# Editing a helical minibinder against the antitoxin HicB

The target was the antitoxin HicB from Burkholderiales, and the starting design was a 65-residue minibinder. All structures and outcomes here are a model's predictions, plausible but never checked by experiment.

Target sequence: MALATSSFAYPATIEPNGEGGFIASFRDIPEALTEGQGPNEVLDLAADALLTALEFYVESERAVPSPSVPKAGEVLVEVPTSAAAKVLLLNAMVESGVRPAELARRLGVTRQEVHRLTDLRHATKIDGIAKALRALGYRLELSLAKDRHRSAVLGCVRAAIGSPCGEASFTIRRVKPKSE

Starting design: QNLSDLSPEFLKSLLKFARRMRRRFKRYMKRFDFSDEEKRRRERAFKRFMAKQIRRRIERYRRRQ

The two are predicted to dock like this:
């Protein structure tokens, strides 16, 4: 059973750069590009590049695209779990048309506190994110999958092998009808 | 701003990195049917992204000196 793409792990293509190194690129997040000399270095740089690109989605208040199902030859690069929850909050805010100042009013907190909730590199308690999502009409749901093949490294694409990987994932569900 | 501590070889590598990344970004942007406004927005974001990446590479180089 293949793991669903809602786990916020983005497929990356690793290809030669023509000078002995490798380029990492993401078809879902075209801004996230980097290169490195070896496969471990390029994957580390790709994870950082992905997170950096997502920060610009936050800054511009644009929804982050959901990860595509990986194709053969692609490598999944995970978004850190805390950042993934904040991306869900960003996407819920964009969908609801609620800007940070309005969210601050709904929560009874300062705009600086809302800024921290959406700062992908700032540590935030998960209950704070869940409360913000409820103010937008969403319920944060968690799931756990057993990691049987996660130790397989670069180049592993698990979509067709039928065993779930032990990735933590987040989903949101609409809990109240949209009005007006 | 003061780049005098960077070797010519390292500066050349930064230029190659920037050119390769920009070429790849332009190629991927052609695969999407974005409006002109969205294209401009994404291109501005990419420039800022690249500036951060270049700064990080310079910082790593300087730490190794």
């Amino acid at each position: 059973m293949a793991l669903a793409t809602s786990s916020f792990a983005y497929p990356a293509t690793i290809e030669p750069n023509g000078e002995g190194g490798f380029i990492a690129s993401f078809r879902d997040i075209p801004e996230a590009l980097t290169e490195g000399q070896g496969p471990n270095e390029v994957l580390d740089l790709a994870a950082d590049a992905l997170l950096t690109a997502l920060e610009f989605y936050v800054e511009s208040e644009r929804a982050v695209p959901s990860p595509s199902v990986p194709k053969a030859g692609e490598v999944l690069v995970e978004v850190p779990t805390s950042a993934a929850a904040k991306v869900l909050l960003l996407n819920a805010m964009v969908e609801s048309g609620v800007r940070p100042a309005e969210l601050a009013r709904r929560l009874g907190v300062t705009r600086q506190e809302v800024h921290r909730l959406t700062d992908l590199r700032h540590a935030t308690k998960i209950d704070g994110i869940a409360k913000a999502l409820r103010a937008l009409g969403y319920r944060l749901e968690l799931s756990l999958a057993k990691d049987r093949h996660r130790s397989a490294v670069l180049g592993c694409v698990r979509a067709a092998i039928g065993s779930p990987c032990g990735e933590a994932s987040f989903t949101i569900r609409r809990v109240k009808p949209k009005s007006e | 701003q003061n780049l005098s501590d960077l070797s010519p070889e390292f500066l050349k590598s930064l230029l190659k990195f920037a050119r390769r990344m920009r070429r790849r970004f332009k190629r991927y942007m052609k695969r999407f049917d974005f409006s002109d406004e969205e294209k401009r927005r994404r291109e501005r974001a990419f420039k800022r992204f690249m500036a951060k990446q270049i700064r990080r590479r310079i910082e790593r180089y300087r730490r190794r000196q």

The binder laid two helices across the target. Helix 1 covered strand and loop residues, resting F17, M21, F25 and Y28 on a surface that included the target's I23, S25 and P30 through E35. Helix 2 ran beside the target's helical stretch from D48 to E59, with the binder's F49 reaching both that stretch and the neighboring loop. Around these contacts, the binder's lysines and arginines paired with acidic residues of the target.

Each variant was built on the best design so far, called the template, and compared with it.

## R20K and K52F

The binder's R20, on helix 1, formed salt bridges with the target's E19 and E35. Its K52, on helix 2, lay against the target's T52 and F56 and paired with E55. When both edits were made, predicted binding fell sharply, and the template was kept.

The model could not place this variant reliably, so there were no new contacts to read. Lysine may bridge neighboring carboxylates less well than arginine, and phenylalanine puts an uncharged ring beside an acid, but neither edit was tested alone.

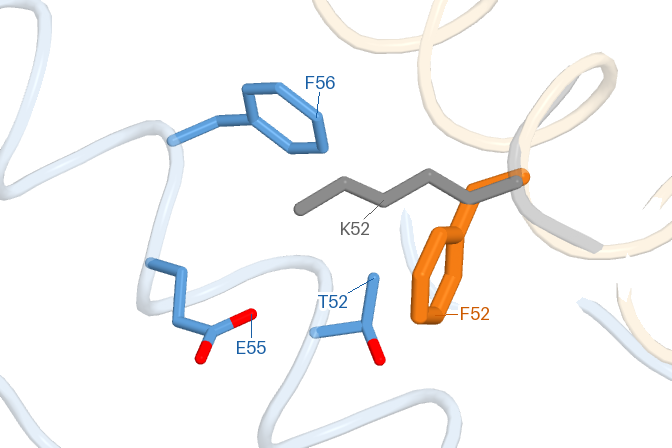
K52F, laid onto the earlier design's pose near the target's T52, E55 and F56, with the old side chain gray, the new one orange and target residues blue. The close-ups each come from a single predicted structure, whose polar contacts are dashed; a bond that most other predictions lack is treated as absent in the text.

## M21W and R57A

M21 sat in the middle of helix 1, nestled against the target's I23, L33, T34 and E35. The binder's R57, on helix 2, hydrogen-bonded to the backbone of that same E35. The model marked this pair as probably far looser than the template, and it was dropped.

Again, no dependable pose emerged. Tryptophan may be too bulky for a site that suits flexible methionine, while alanine cannot supply arginine's side-chain hydrogen bond. Either edit, or both, could have been responsible.

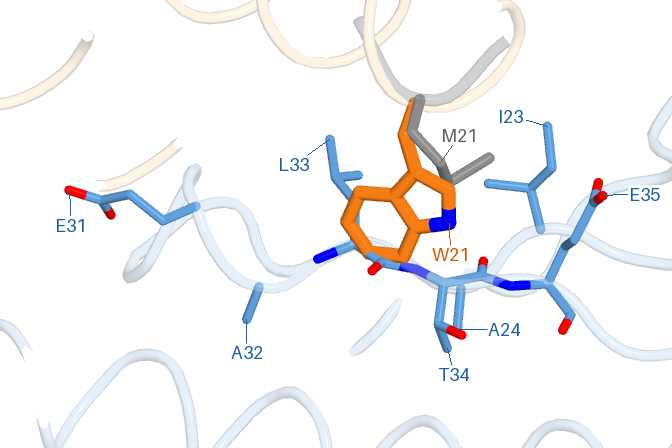
M21W, laid onto the earlier design's pose, with target residues including I23, L33, T34 and E35.

## F34Y and R41F

The binder's F34, in the loop between its helices, had no lasting contact with the target. R41, on helix 2, leaned against the target's R62. Upon these edits, the complex was predicted to form far more readily, and the variant became the template.

F41 lay against the target's F56 and Y57 as well as R62, whereas Y34 only grazed P30. The binder's E37 gained a salt bridge to the target's R62, although some contacts loosened elsewhere, including that of the binder's R56 with D48. Replacing a positive charge beside an arginine with a ring that could join an aromatic patch is a plausible explanation, but the edits came together, so the credit cannot be divided.

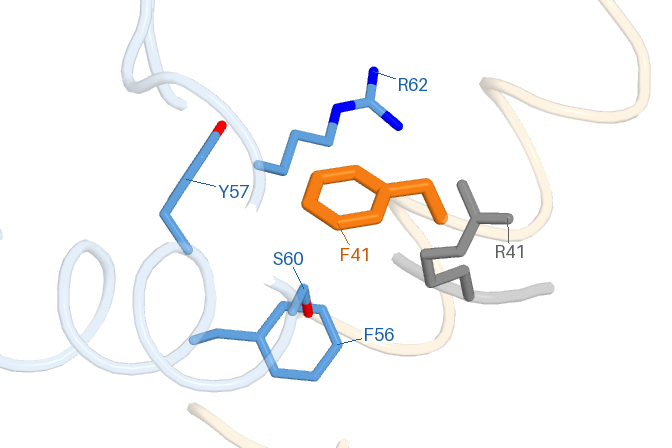
R41F with the target's F56, Y57, S60 and R62.

## A45S

The binder's A45, on helix 2, was tucked against the target's E31 and F56. The A45S variant kept about the same predicted affinity and was not adopted.

Serine held both contacts and added a hydrogen bond to E31. A polar group gives up its bonds to water on entering an interface, which may be why the new bond brought no net benefit.

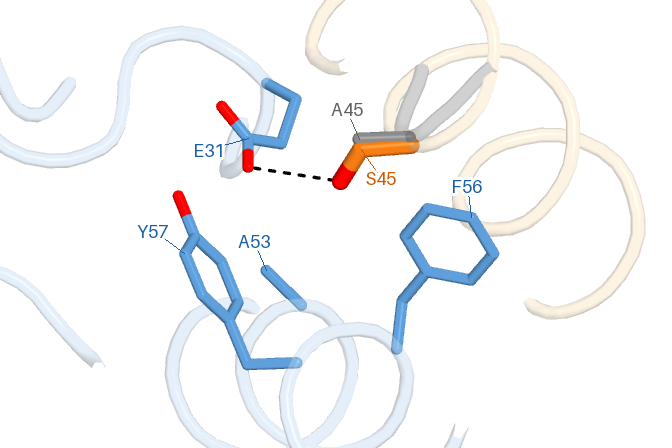
A45S with the target's E31, A53, F56 and Y57.

## F25M and F49Y

On helix 1, F25 covered the target's P30 and E31. On helix 2, F49 touched the target's E31, A32, L33, A49, T52 and A53. With both edits, the binder was expected to bind about as tightly, so the template stood.

M25 reached the same residues as the ring had. Y49 left the target's loop but stayed against its A49 and T52, hydrogen-bonding to D48 and to the backbone of A49. These polar bonds may have offset the lost packing.

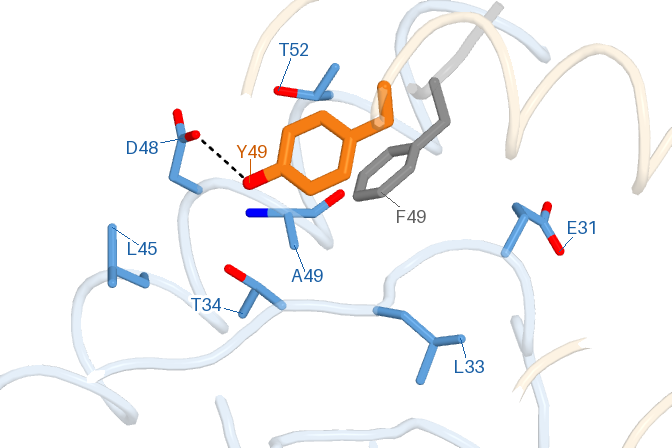
F49Y with target residues including L33, D48, A49 and T52.

## R24V

In the template, R24 on helix 1 formed a salt bridge with the target's E15, hydrogen-bonded to S25 and touched L33. With R24V included, the binder was predicted to outbind the template, and the edit was carried forward.

Valine gave up the polar bonds and settled against the target's I23 and L33. The binder's Y28 now hydrogen-bonded to the target's S25, and its M29 met P30, though both contacts had also appeared with A45S without a gain. More likely, a compact hydrocarbon suited this nonpolar patch better than a long, charged chain, even one making a salt bridge.

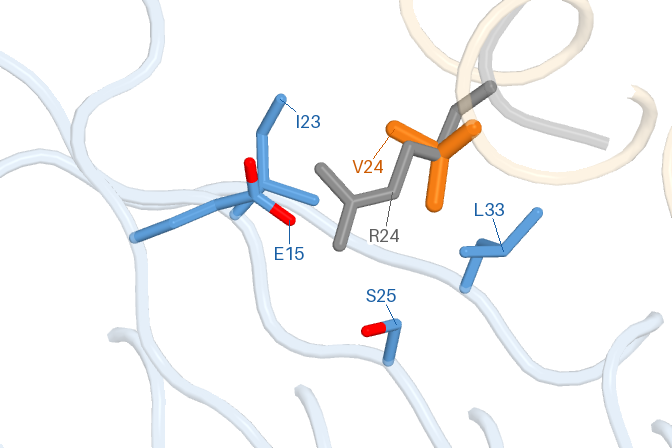
R24V with the target's E15, I23, S25 and L33.

## K16R and F49M

The binder's K16, on helix 1, paired with the target's E19, while F49 spanned the target's E31 to L33 loop and the adjacent helix. When both were edited, predicted binding stayed put, and so did the template.

R16 preserved the salt bridge. M49 touched only the target's helix, at A49, T52 and A53, while the binder's Q53 gained hydrogen bonds to the target's T34 and L33 backbone. That neighbor may have made up for the ring's lost reach.

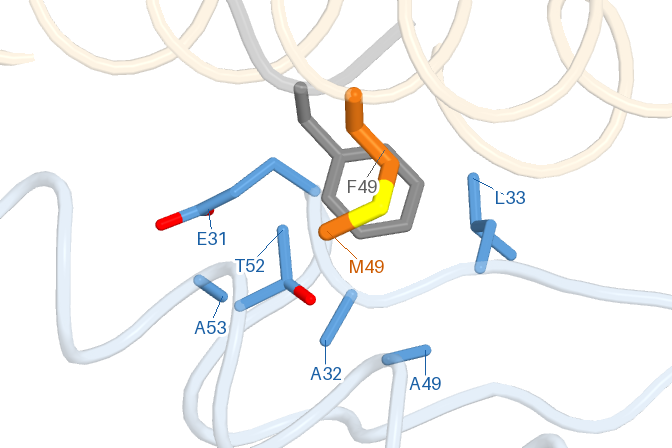
F49M with the target's E31, A32, L33, A49, T52 and A53.

## Q1M and R42H

Q1, at the binder's N-terminus, had no regular target partner. R42, on helix 2, lay against the target's P30, formed a salt bridge with E31 and hydrogen-bonded to Y57. This variant was probably indistinguishable from the template in modelled binding and was set aside.

M1 was likewise unengaged. H42 kept the P30 contact and hydrogen-bonded to E31, but lost Y57. A hydrogen-bond donor without a full charge apparently sufficed here.

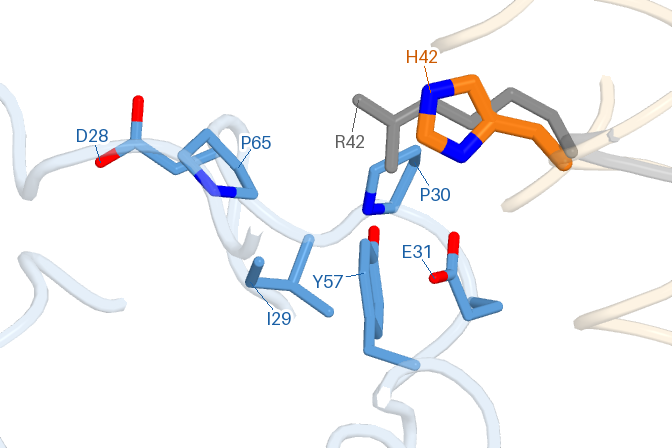
R42H with target residues including P30, E31 and Y57.

## A45S on the V24 template

The binder's A45 still sat against the target's E31 and F56. Upon its change to serine, the complex was predicted to form about as readily, and alanine was retained.

S45 again hydrogen-bonded to E31, this time losing touch with F56. In both backgrounds, the hydroxyl seemed to return about as much as it cost.

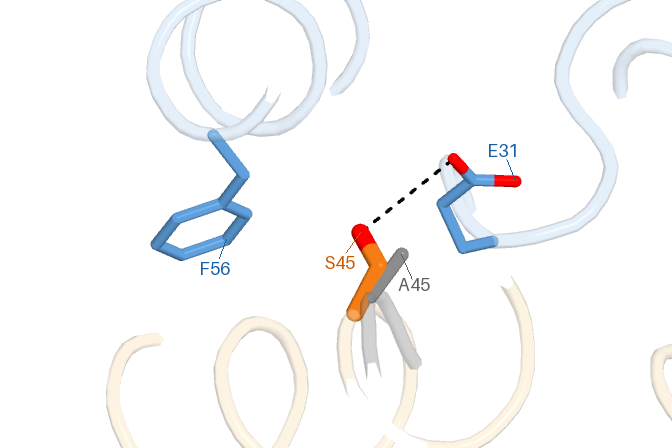
A45S with the target's E31 and F56.

## F17L and R56K

F17, on helix 1, rested against the target's E35. The binder's R56, on helix 2, paired with the target's D48 and hydrogen-bonded to T52, close to the like-charged R121. The double variant held its predicted affinity and did not replace the template.

L17 and K56 reproduced those contacts, although the binder's K16 lost the target's E19, and its R20 and M21 lost I23. Each edit preserved the side chain's character, nonpolar or positive, which probably limited the effect.

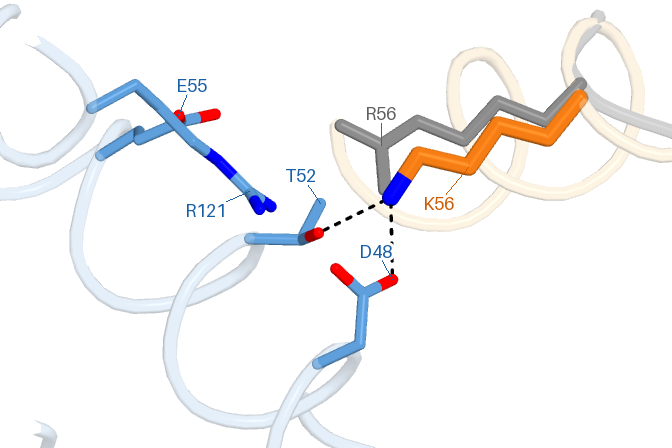
R56K with the target's D48, T52, E55 and R121.

## Y28T

Y28, late in helix 1, hydrogen-bonded to the target's S25 and lay across S25, R27 and P30. With Y28T, the binder was expected to bind just about as tightly, and the template was unchanged.

The shorter threonine kept the target's R27 and P30 but no longer reached S25. This suggests that neither the ring nor its hydrogen bond was essential.

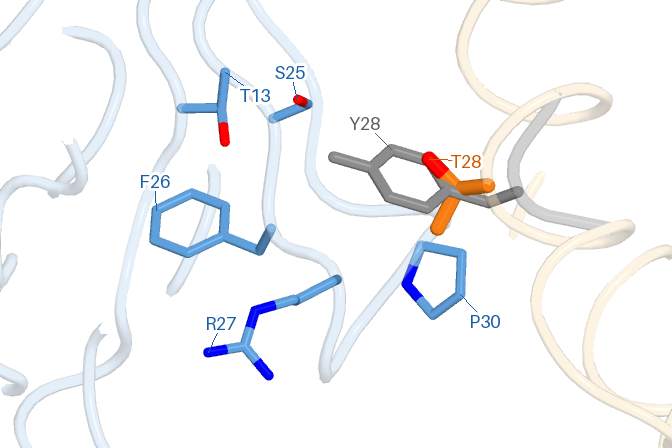
Y28T with target residues including S25, R27 and P30.

## F32E

The binder's F32, in the connecting loop, leaned on the target's R27. Carrying F32E, the binder was predicted to track the template closely, and the edit was not kept.

Glutamate might have paired with that arginine, but it formed no persistent contact. The binder's R31 also moved away from the target's like-charged K71. Little seemed to depend on position 32.

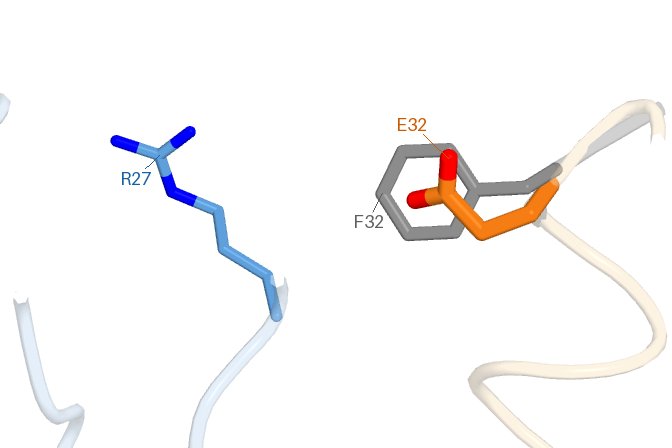
F32E with the target's R27.

## F32I and R48V

The binder's F32 touched the target's R27, while R48, on helix 2, lay along the target's F56 and paired with E59. When both edits were made, computed binding held steady, leaving the template in place.

I32 only brushed R27. V48 kept the F56 contact without the salt bridge, which may have been worth little because water competes well for exposed charges.

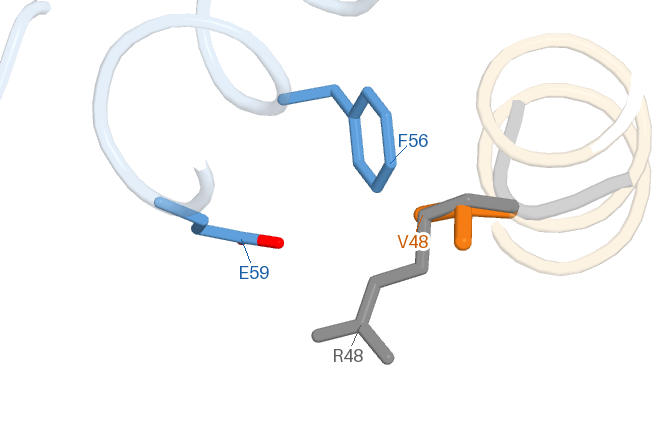
R48V with the target's F56 and E59.

## K16R and F49T

The binder's K16 paired with the target's E19, and F49 bridged the target's loop and helix. The model put this variant probably on a par with the template, and it went no further.

R16 now scarcely met E19, and T49 touched only the target's T52 and A53. The binder's F17 picked up the target's T34, and its F25 and Q53 reached L33, while V24 lost I23. Such adjustments may explain how so small a residue could stand in for the ring.

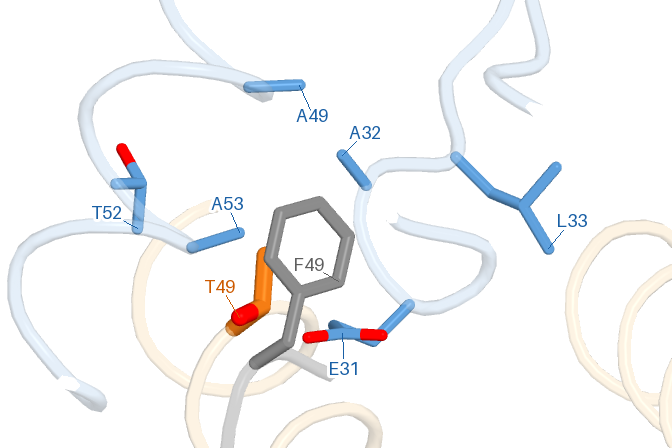
F49T with the target's E31, A32, L33, A49, T52 and A53.

## R23A

The binder's R23, on helix 1, made no sustained contact with the target. Upon R23A, the complex was predicted to form about as readily, and the template remained.

Alanine made no contact either. It suits helices well, and the removed charge apparently mattered little to the interface.

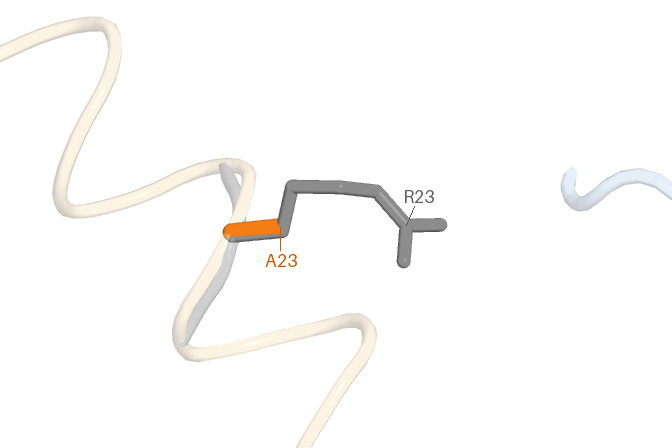
R23A, with no target residue close enough to be drawn.

## R48Y and R56K

The binder's R48 contacted the target's F56 and E59, and its R56 bonded to D48 and T52. This variant retained roughly the template's predicted affinity and was passed over.

Y48 spread across the target's E55, F56 and E59, and K56 kept arginine's partners. The binder's K52 lost its salt bridges to E55 and E59. Broader packing may have compensated, or those bridges may have contributed little.

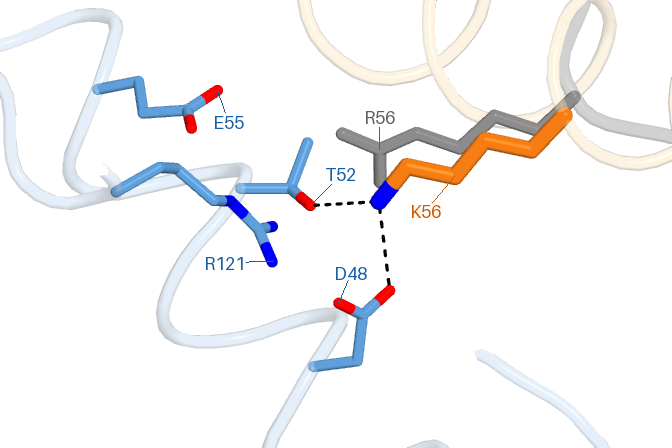
R56K with the target's D48, T52, E55 and R121.

## R56Q

The binder's R56 bonded to the target's D48 and T52 while sitting near its R121. With R56Q, the binder was expected to bind about as tightly, so arginine stayed.

Glutamine only skimmed D48 and T52. Removing the charge ended both an attraction to D48 and a repulsion from R121, which may have roughly cancelled.

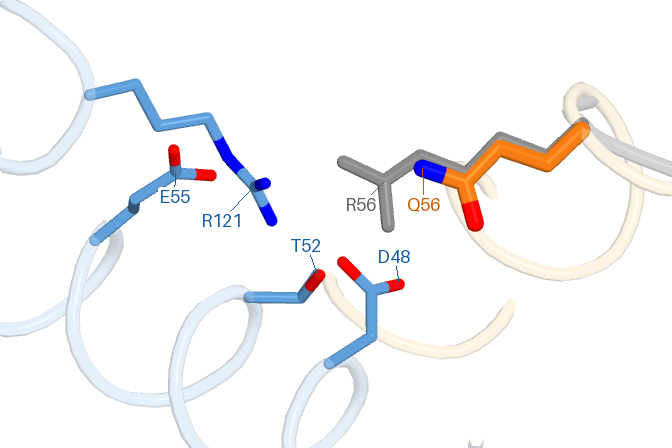
R56Q with the target's D48, T52, E55 and R121.

## The resulting design

The best design carried R24V, F34Y and R41F. It was predicted to bind far better than the start, with a confidently modelled interface.

Final sequence: QNLSDLSPEFLKSLLKFARRMRRVFKRYMKRFDYSDEEKRFRERAFKRFMAKQIRRRIERYRRRQ

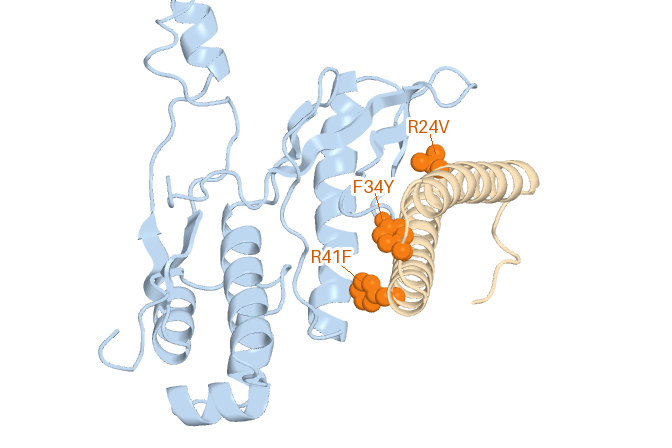
The whole final complex, with the target pale blue, the binder pale orange and the side chains that differ from the start as orange spheres.

## What this target wants from a binder

The predictions favor nonpolar side chains on two target patches. At I23 and L33, they favor a compact residue such as valine at binder position 24, alongside M21. At the target's F56, Y57 and R62, they favor an aromatic at binder position 41, with the caveat that F41 arrived together with Y34.

Between these patches, binder positions 25, 42, 45 and 49 covered the target's P30 to L33 loop and adjacent helix. The predictions allowed phenylalanine or methionine at 25, a hydrogen-bond donor at 42, a small residue at 45 and uncharged residues of varied size at 49. Binder positions 28, 32, 48 and 56 were also permissive, and added hydrogen bonds brought no evident reward.

The predictions argue against arginine at binder position 24 and probably at 41. Most strongly, they disfavor R20K with K52F, and M21W with R57A. Since those edits were never separated, the cautious choice is to keep the binder's R20, M21, K52 and R57, each of which contacted the target at or beside E35 or E55.